How does a small protein grip a surface made mostly of β-strands, where backbone groups need hydrogen-bond partners and nonpolar side chains lie beside charged ones? This was the problem posed by a site on the single-stranded DNA-binding protein from Pedobacter. All structures and binding outcomes described here were computed predictions, and none was measured experimentally.

Target sequence: MERVKNSVRLTGYAGADPVIVHFASEKKLARLSLGVHEFYKNSLGEAVDQTQWFQLIFWNQKVELVEGVVKKGSALRVEGKLSVQSFTDKNGEQRYLTEIVVNELEMVDKYQL

Starting minibinder, 85 residues long: GKPMKTIFLKLTEDRSLVAEDGTVLAKSNGDDIDELILLYAFNIYVDREKVPEFRNADFIIKVSTGKEYIVKIEGNIISIEEVKQ

In silico complex, binder last:
């Protein structure tokens, strides 16, 4: 049985057109923000609708999943893994940046959002 | 045409690109400096809306390793070319 160590699946919408970076040695990067709606009731019973934003990263051949296909507002389902970068800011405090390295992407029906 | 802005970056031993003020701009889990430059070029793209002198500029990135890169931005496409000696 294969063990899953790092897997994320999200369904949402593209917050903007993808940003594409081309390096002359054929290395490529695409970045895309994904908005995921969440609904819940708070402690007062009030409906809350909020959007959580995730940064998606596409390396090399994966850039083809978005280039010329995905636009602002596209409804998407993605599968990938979490990548947590850590760094020390100018105040000496440890900071974390979480991104999703995408393995698969599927266009979905906007009624599924 | 466009003005050319020069950016100086330090590559640390833990494979981070840091700005002159010590702020970490990009970090990779691998050894590939090209990936770090790709990530940093995206950061230039994002920040250009907040920094007026970046809006209509191209960039030369000079890294402490001696490598230099030209970054050109056209719309949502960023092109990077390593400067040969």
């Amino acid at each position: 049985m294969e063990r899953v160590k790092n897997s994320v699946r999200l369904t949402g919408y593209a917050g903007a057109d993808p940003v594409i970076v081309h390096f002359a040695s054929e290395k490529k990067l695409a970045r895309l923000s994904l908005g995921v709606h969440e609904f819940y009731k708070n402690s007062l019973g009030e409906a809350v609708d909020q959007t959580q934003w995730f940064q998606l990263i596409f390396w090399n051949q994966k850039v083809e999943l978005v280039e010329g296909v995905v636009k602002k507002g596209s409804a998407l389902r993605v599968e990938g893994k979490l990548s947590v970068q850590s760094f020390t800011d100018k105040n000496g405090e440890q900071r974390y940046l979480t991104e999703i390295v995408v393995n698969e992407l599927e266009m979905v029906d906007k009624y599924q959002l | 045409g466009k003005p050319m802005k020069t950016i100086f970056l330090k590559l640390t031993e833990d494979r981070s690109l840091v700005a002159e003020d010590g702020t970490v701009l990009a970090k990779s889990n691998g050894d590939d400096i090209d990936e770090l430059i790709l990530l940093y070029a995206f950061n230039i793209y994002v920040d250009r809306e907040k920094v007026p002198e970046f809006r209509n500029a191209d960039f030369i990135i000079k890294v402490s390793t001696g490598k230099e890169y030209i970054v050109k931005i056209e719309g949502n496409i960023i092109s990077i070319e390593e400067v040969k000696q």

In the starting model, the binder's sixth strand paired with the target backbone from Ile20 to Ala24, while its first helix lay across target Val19, Val21, Phe23 and Trp59. This design served as the current lead, and each candidate was made from, and compared with, whichever design then held that place.

The first candidate combined Leu38Arg and Phe42Tyr in the helix, and gave a large predicted loss. Leu38 had rested against target Val21 and Phe23, and Phe42 against target Val19 and Arg31, but the altered binder could not be placed reliably. Forcing a charge into a nonpolar patch was a plausible cause, although the pair did not separate the two effects.

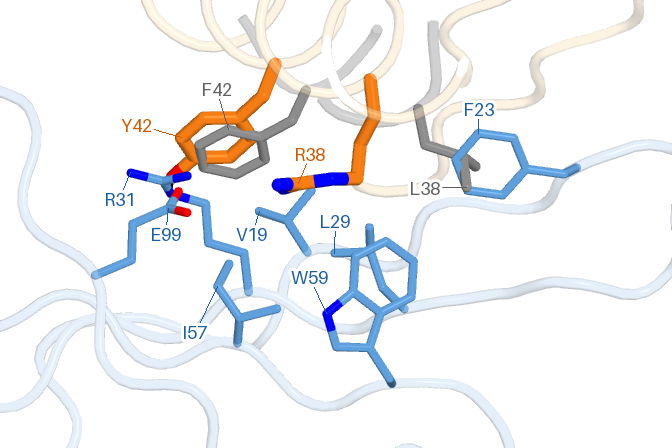
Leu38Arg and Phe42Tyr are shown near target Val19, Phe23 and Arg31, with old side chains gray, new ones orange and target residues blue. In every panel, a dashed line is a polar contact in that particular model; the text goes by what most predictions agree on, which may be fewer bonds.

Leu39Lys with Tyr69Met left predicted binding about the same. On the helix, Lys39 kept the leucine's contact with target Trp59 and added a hydrogen bond to target Gln85. On the fifth strand, Met69 replaced the tyrosine against target Phe23. Both new side chains presumably offered enough hydrocarbon to do the same work.

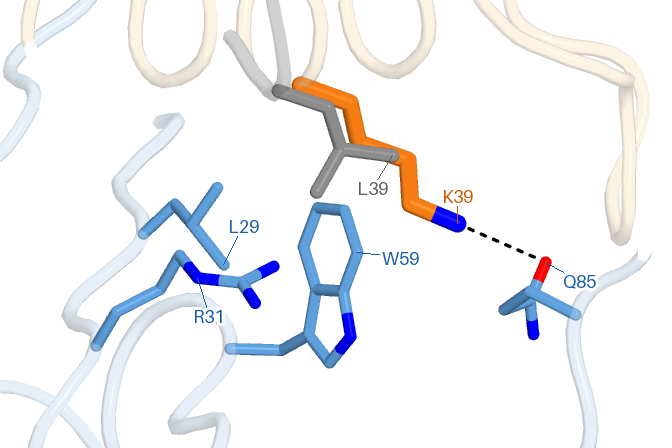
Leu39Lys is shown with target Leu29, Arg31, Trp59 and Gln85.

Leu9Phe, in the first strand, made no appreciable difference. Neither residue held a steady contact with the target, yet the binder shifted. Its Glu35 gained contacts with target Phe23 and Ser25, while its Asp32 and Asp34 lost their salt bridges to target Lys27, changes that may have offset each other.

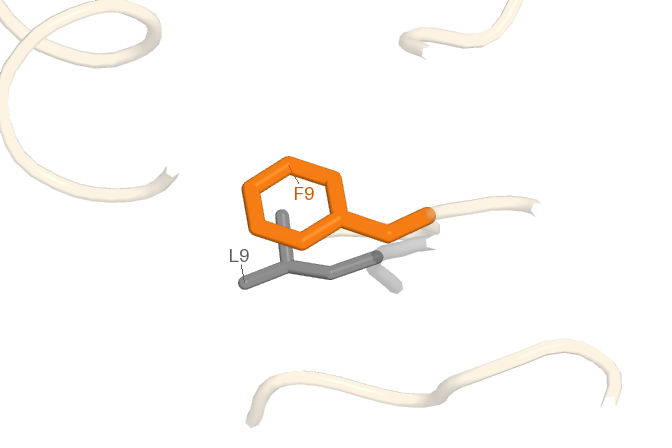
Leu9Phe is shown with no target residue near enough to draw.

Val24Lys, in the third strand, was neutral in the prediction. The valine's packing against target Phe87 and Thr88 gave way to a backbone hydrogen bond with Thr88, apparently an even exchange.

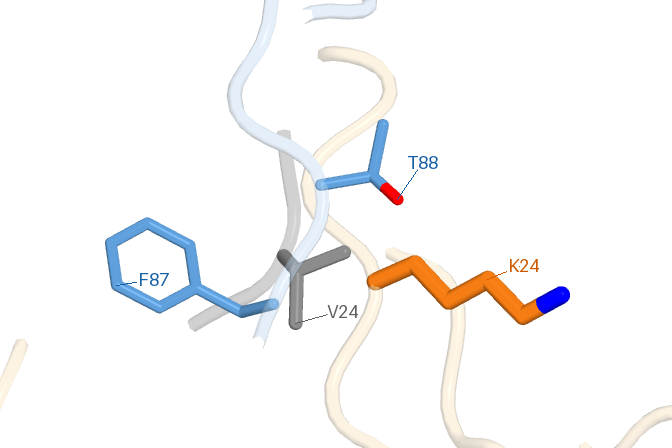
Val24Lys appears beside target Phe87 and Thr88.

The next candidate carried Lys27Arg in the same binder strand and came out level with the current lead. The lysine had only grazed target Gln85, and the arginine, bearing the same charge, merely brushed that residue and neighboring Ser86.

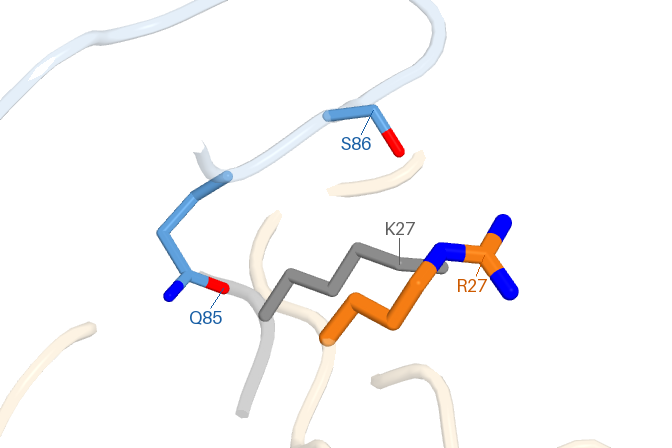
Binder Lys27Arg is drawn with target Gln85 and Ser86.

Thr65Ser and Ile77Asn together brought neither a predicted gain nor a loss. Loop position 65 had no lasting target contact, and sixth-strand position 77 skimmed target Ile20 with either side chain. A hydrogen bond from binder Asn76 to the backbone of target Pro18 disappeared without evident cost.

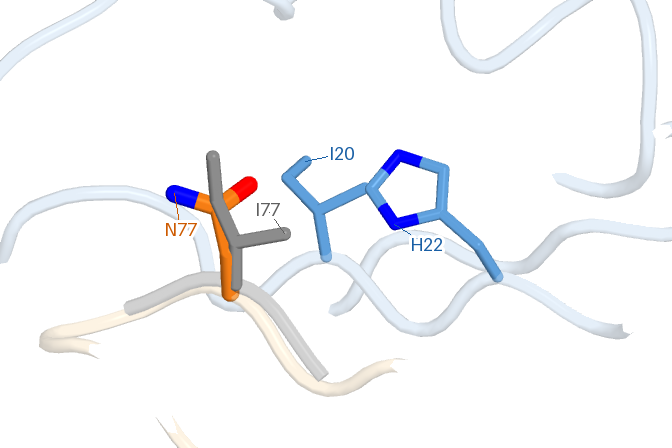
Ile77Asn is shown near target Ile20 and His22.

With Ser79Ala, also in the sixth strand, the prediction was essentially unchanged. Both residues scarcely reached target His22, suggesting that the hydroxyl contributed little in this pose.

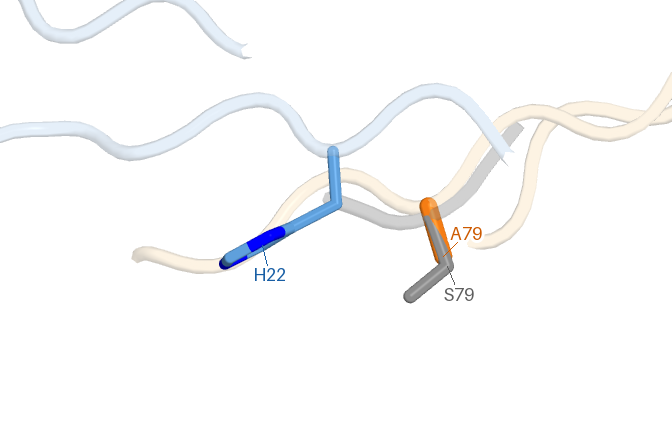
Ser79Ala appears next to target His22.

The helix substitutions Glu35Gln and Leu39Met had no clear effect on predicted binding. Gln35 lay against target Trp59 as the glutamate had, so that contact did not seem to need a charge. Met39 lost the leucine's hold on the same ring, while binder Ile37 picked up target Phe23. The starting design remained the current lead.

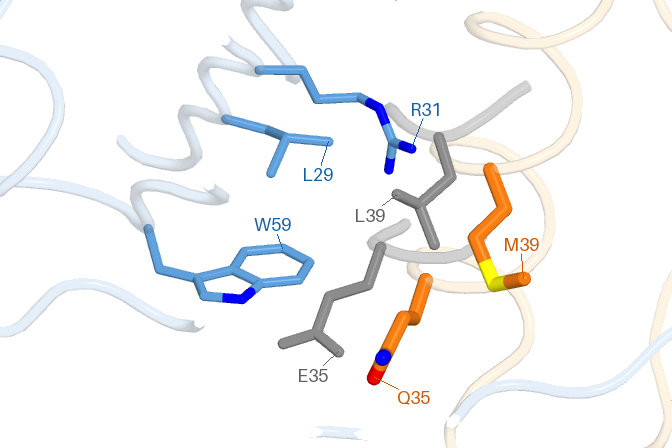
Glu35Gln and Leu39Met are drawn with target Leu29, Arg31 and Trp59.

Asp32Gln with Ile78Val produced a predicted gain, and both were carried forward. In its loop, Gln32 gave up the aspartate's salt bridge to target Lys27. Val78, smaller but still β-branched and suited to a strand, preserved the backbone hydrogen bonds to target Ile20 and His22 and the packing against target Val21. Contacts elsewhere were lost, including that of binder Leu39 with target Trp59. The contacts thus did not explain the gain, and neither substitution could be credited alone.

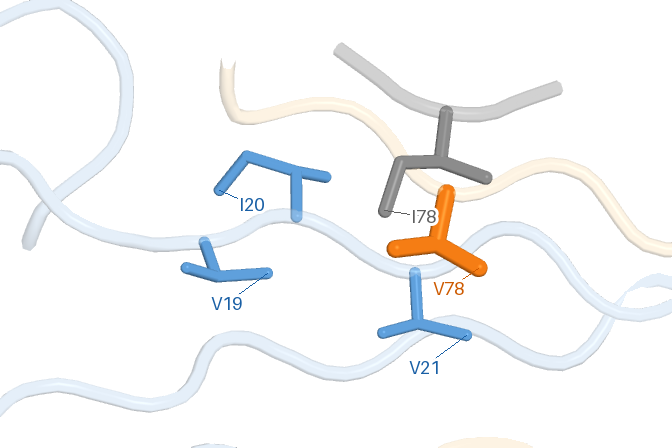
Ile78Val is shown alongside target Val19, Ile20 and Val21.

Made in the helix of this new lead, Ile37Val caused a predicted loss. The isoleucine had leaned on target Phe23, whereas valine, one carbon shorter, made no steady contact. That extra reach toward the ring probably mattered.

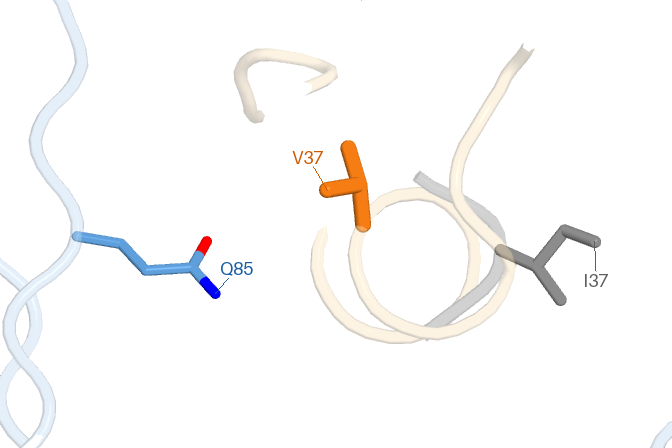
Ile37Val is shown with target Gln85, the old binder overlaid on the new pose.

Phe42Gln also led to a predicted loss. In the current lead, Phe42 only grazed target Arg31. The glutamine packed against target Leu29 and Arg31 and hydrogen-bonded to the latter, and further contacts formed elsewhere. These additions did not account for the result; perhaps a flexible amide, costly to strip of water, was a poor replacement for a rigid ring.

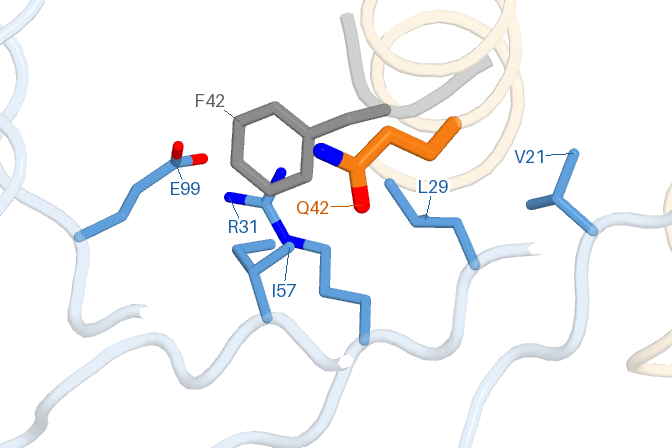
Phe42Gln appears near target Val21, Leu29 and Arg31, with the old binder superimposed on the new pose.

Pairing Leu25Ile with Ile37Val gave a large predicted loss, and no dependable bound arrangement emerged. Valine again replaced the isoleucine that had reached target Phe23, but the loss exceeded that from Ile37Val alone. Because Leu25, in the third strand, had no steady target contact, its substitution may have disturbed the binder's own packing.

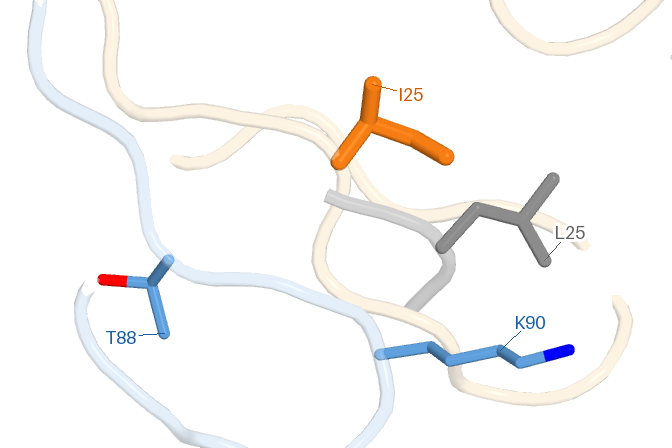
Leu25Ile is drawn with target Thr88 and Lys90, the candidate overlaid on the earlier design's pose.

At the same positions, Leu25Trp and Ile37Trp incurred a heavy predicted loss. The binder shifted, and Trp37 made only glancing contact with target Phe87 in place of the isoleucine's packing against target Phe23. Position 25 still did not engage the target. The bulky indoles were probably hard to accommodate, though either could have been responsible.

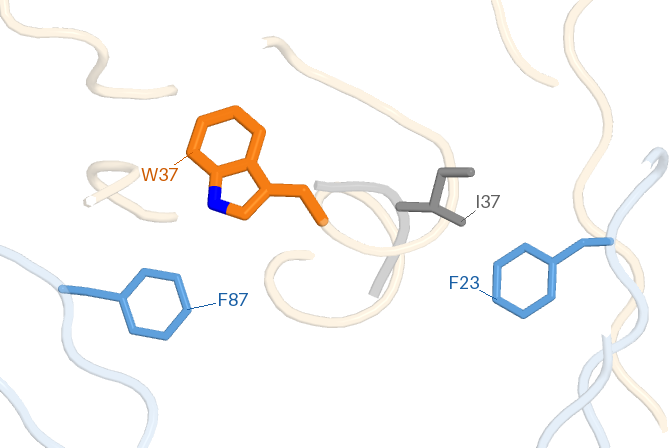
Ile37Trp is shown with target Phe23 and Phe87.

Phe42Tyr on its own yielded a large predicted gain, and this candidate became the current lead. Where phenylalanine had brushed target Arg31, tyrosine lay against target Val19, Val21 and Arg31. The pose shifted, bringing binder Asp34 onto target Phe23, binder Leu39 onto target Trp59, and binder Val24 into a backbone hydrogen bond with target Thr88. A ring with a polar tip plausibly suited this boundary between valines and a charged residue, although no hydrogen bond from the hydroxyl was seen. In hindsight, Leu38Arg was the likelier cause of the first candidate's loss, though the two candidates had different parents.

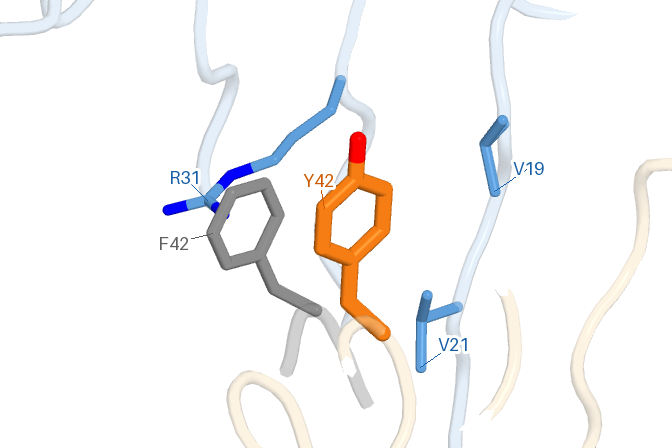
Phe42Tyr is shown with target Val19, Val21 and Arg31, the old binder overlaid on the new pose.

Asn76Ser and Ile80Phe together resulted in a large predicted loss. Loop residue Asn76 and strand residue Ile80 had made backbone hydrogen bonds to target Ile20 and His22, respectively, with Ile80 also nestled against target Val21, His22 and Phe23. The candidate's position on the target was too uncertain to interpret. The larger ring may have crowded the paired strands, or serine may have changed the loop's shape.

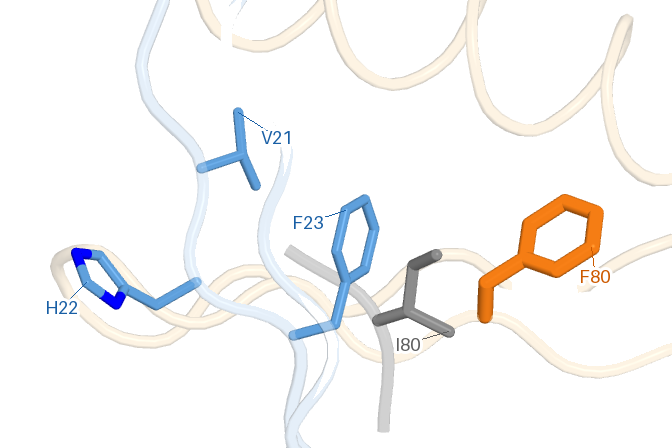
Ile80Phe appears beside target Val21, His22 and Phe23.

Asp34Glu and Tyr45Trp, both in the helix, delivered a predicted gain and were retained. Glu34 stayed against target Phe23 but lacked the aspartate's salt bridge to target Lys27. Trp45 covered target Val19 as the tyrosine had, while binder Asn76 gained packing against that valine and a hydrogen bond to the backbone of target Asp17. The broader ring may have helped seat this end of the interface, but neither substitution was tested alone.

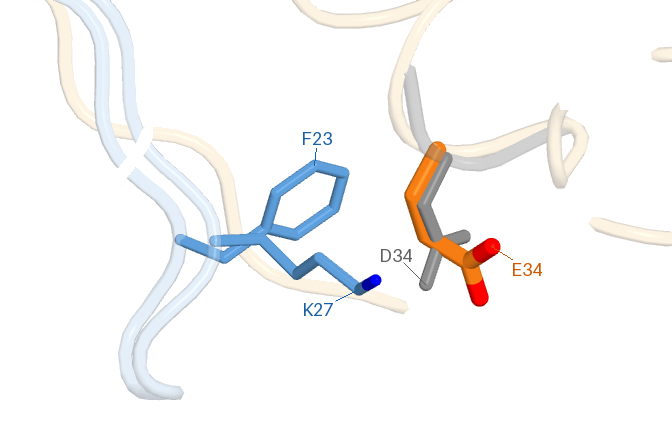
Asp34Glu is drawn with target Phe23 and Lys27.

For Glu34Tyr with Leu39Gln, the outcome was a predicted loss, so the current lead stood. Tyr34 kept the contact with target Phe23 and added target Lys27. Gln39 remained on target Trp59 but exchanged the leucine's packing against target Leu29 for a hydrogen bond to target Arg31. Binder Leu38 and Ser79 both lost contacts with target His22, so the new interactions may have come at the expense of the overall fit.

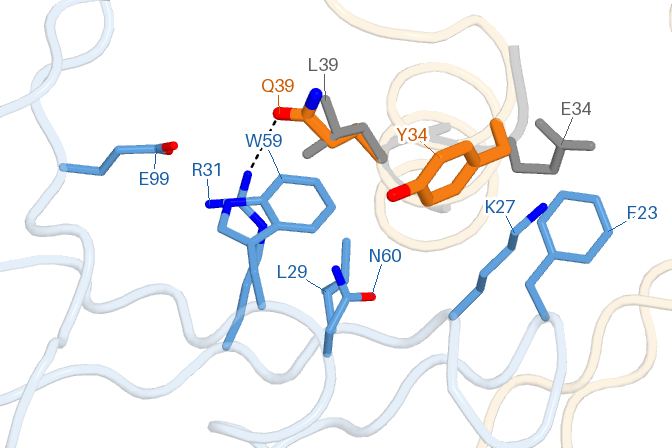
Glu34Tyr and Leu39Gln are shown among target Phe23, Lys27, Leu29, Arg31 and Trp59.

The best design overall carried Asp32Gln, Asp34Glu, Phe42Tyr, Tyr45Trp and Ile78Val. It showed a large predicted gain over the start, and its interface was modelled with confidence.

Final sequence: GKPMKTIFLKLTEDRSLVAEDGTVLAKSNGDQIEELILLYAYNIWVDREKVPEFRNADFIIKVSTGKEYIVKIEGNIVSIEEVKQ

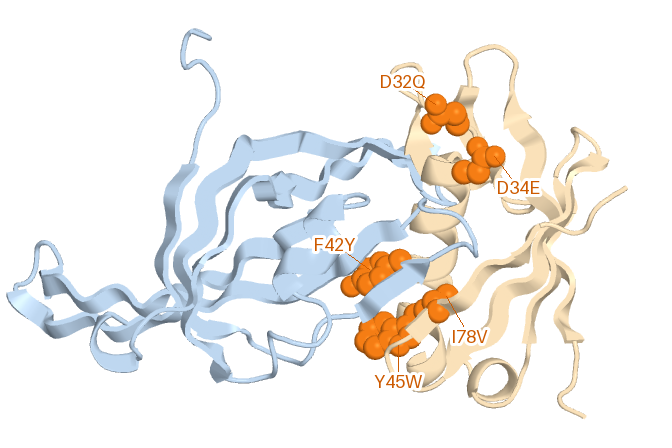
The whole final complex is shown with the target pale blue, the binder pale orange and the side chains that differ from the start as orange spheres.

Against this target, the predictions favored a binder that paired a strand with the target backbone and covered the adjoining nonpolar surface with a helix. Binder Asn76, Val78 and Ile80 supplied the pairing to target Ile20 and His22, with β-branched side chains at 78 and 80 against target Val21. On the helix, the clearest preference was for tyrosine at 42, over target Val19, Val21 and Arg31. Aliphatic Ile37 and Leu38 met target Phe23, Leu39 met target Leu29 and Trp59, and an aromatic residue at 45 covered target Val19.

Salt bridges to target Lys27 appeared dispensable, and extra hydrogen bonds did not ensure a predicted gain. The changes to avoid were shortening binder position 37 and placing glutamine at 42. With less certainty, because they came in pairs, the predictions also argued against a charge at 38, bulky rings at 37 or 80, and replacing Leu25 or Asn76.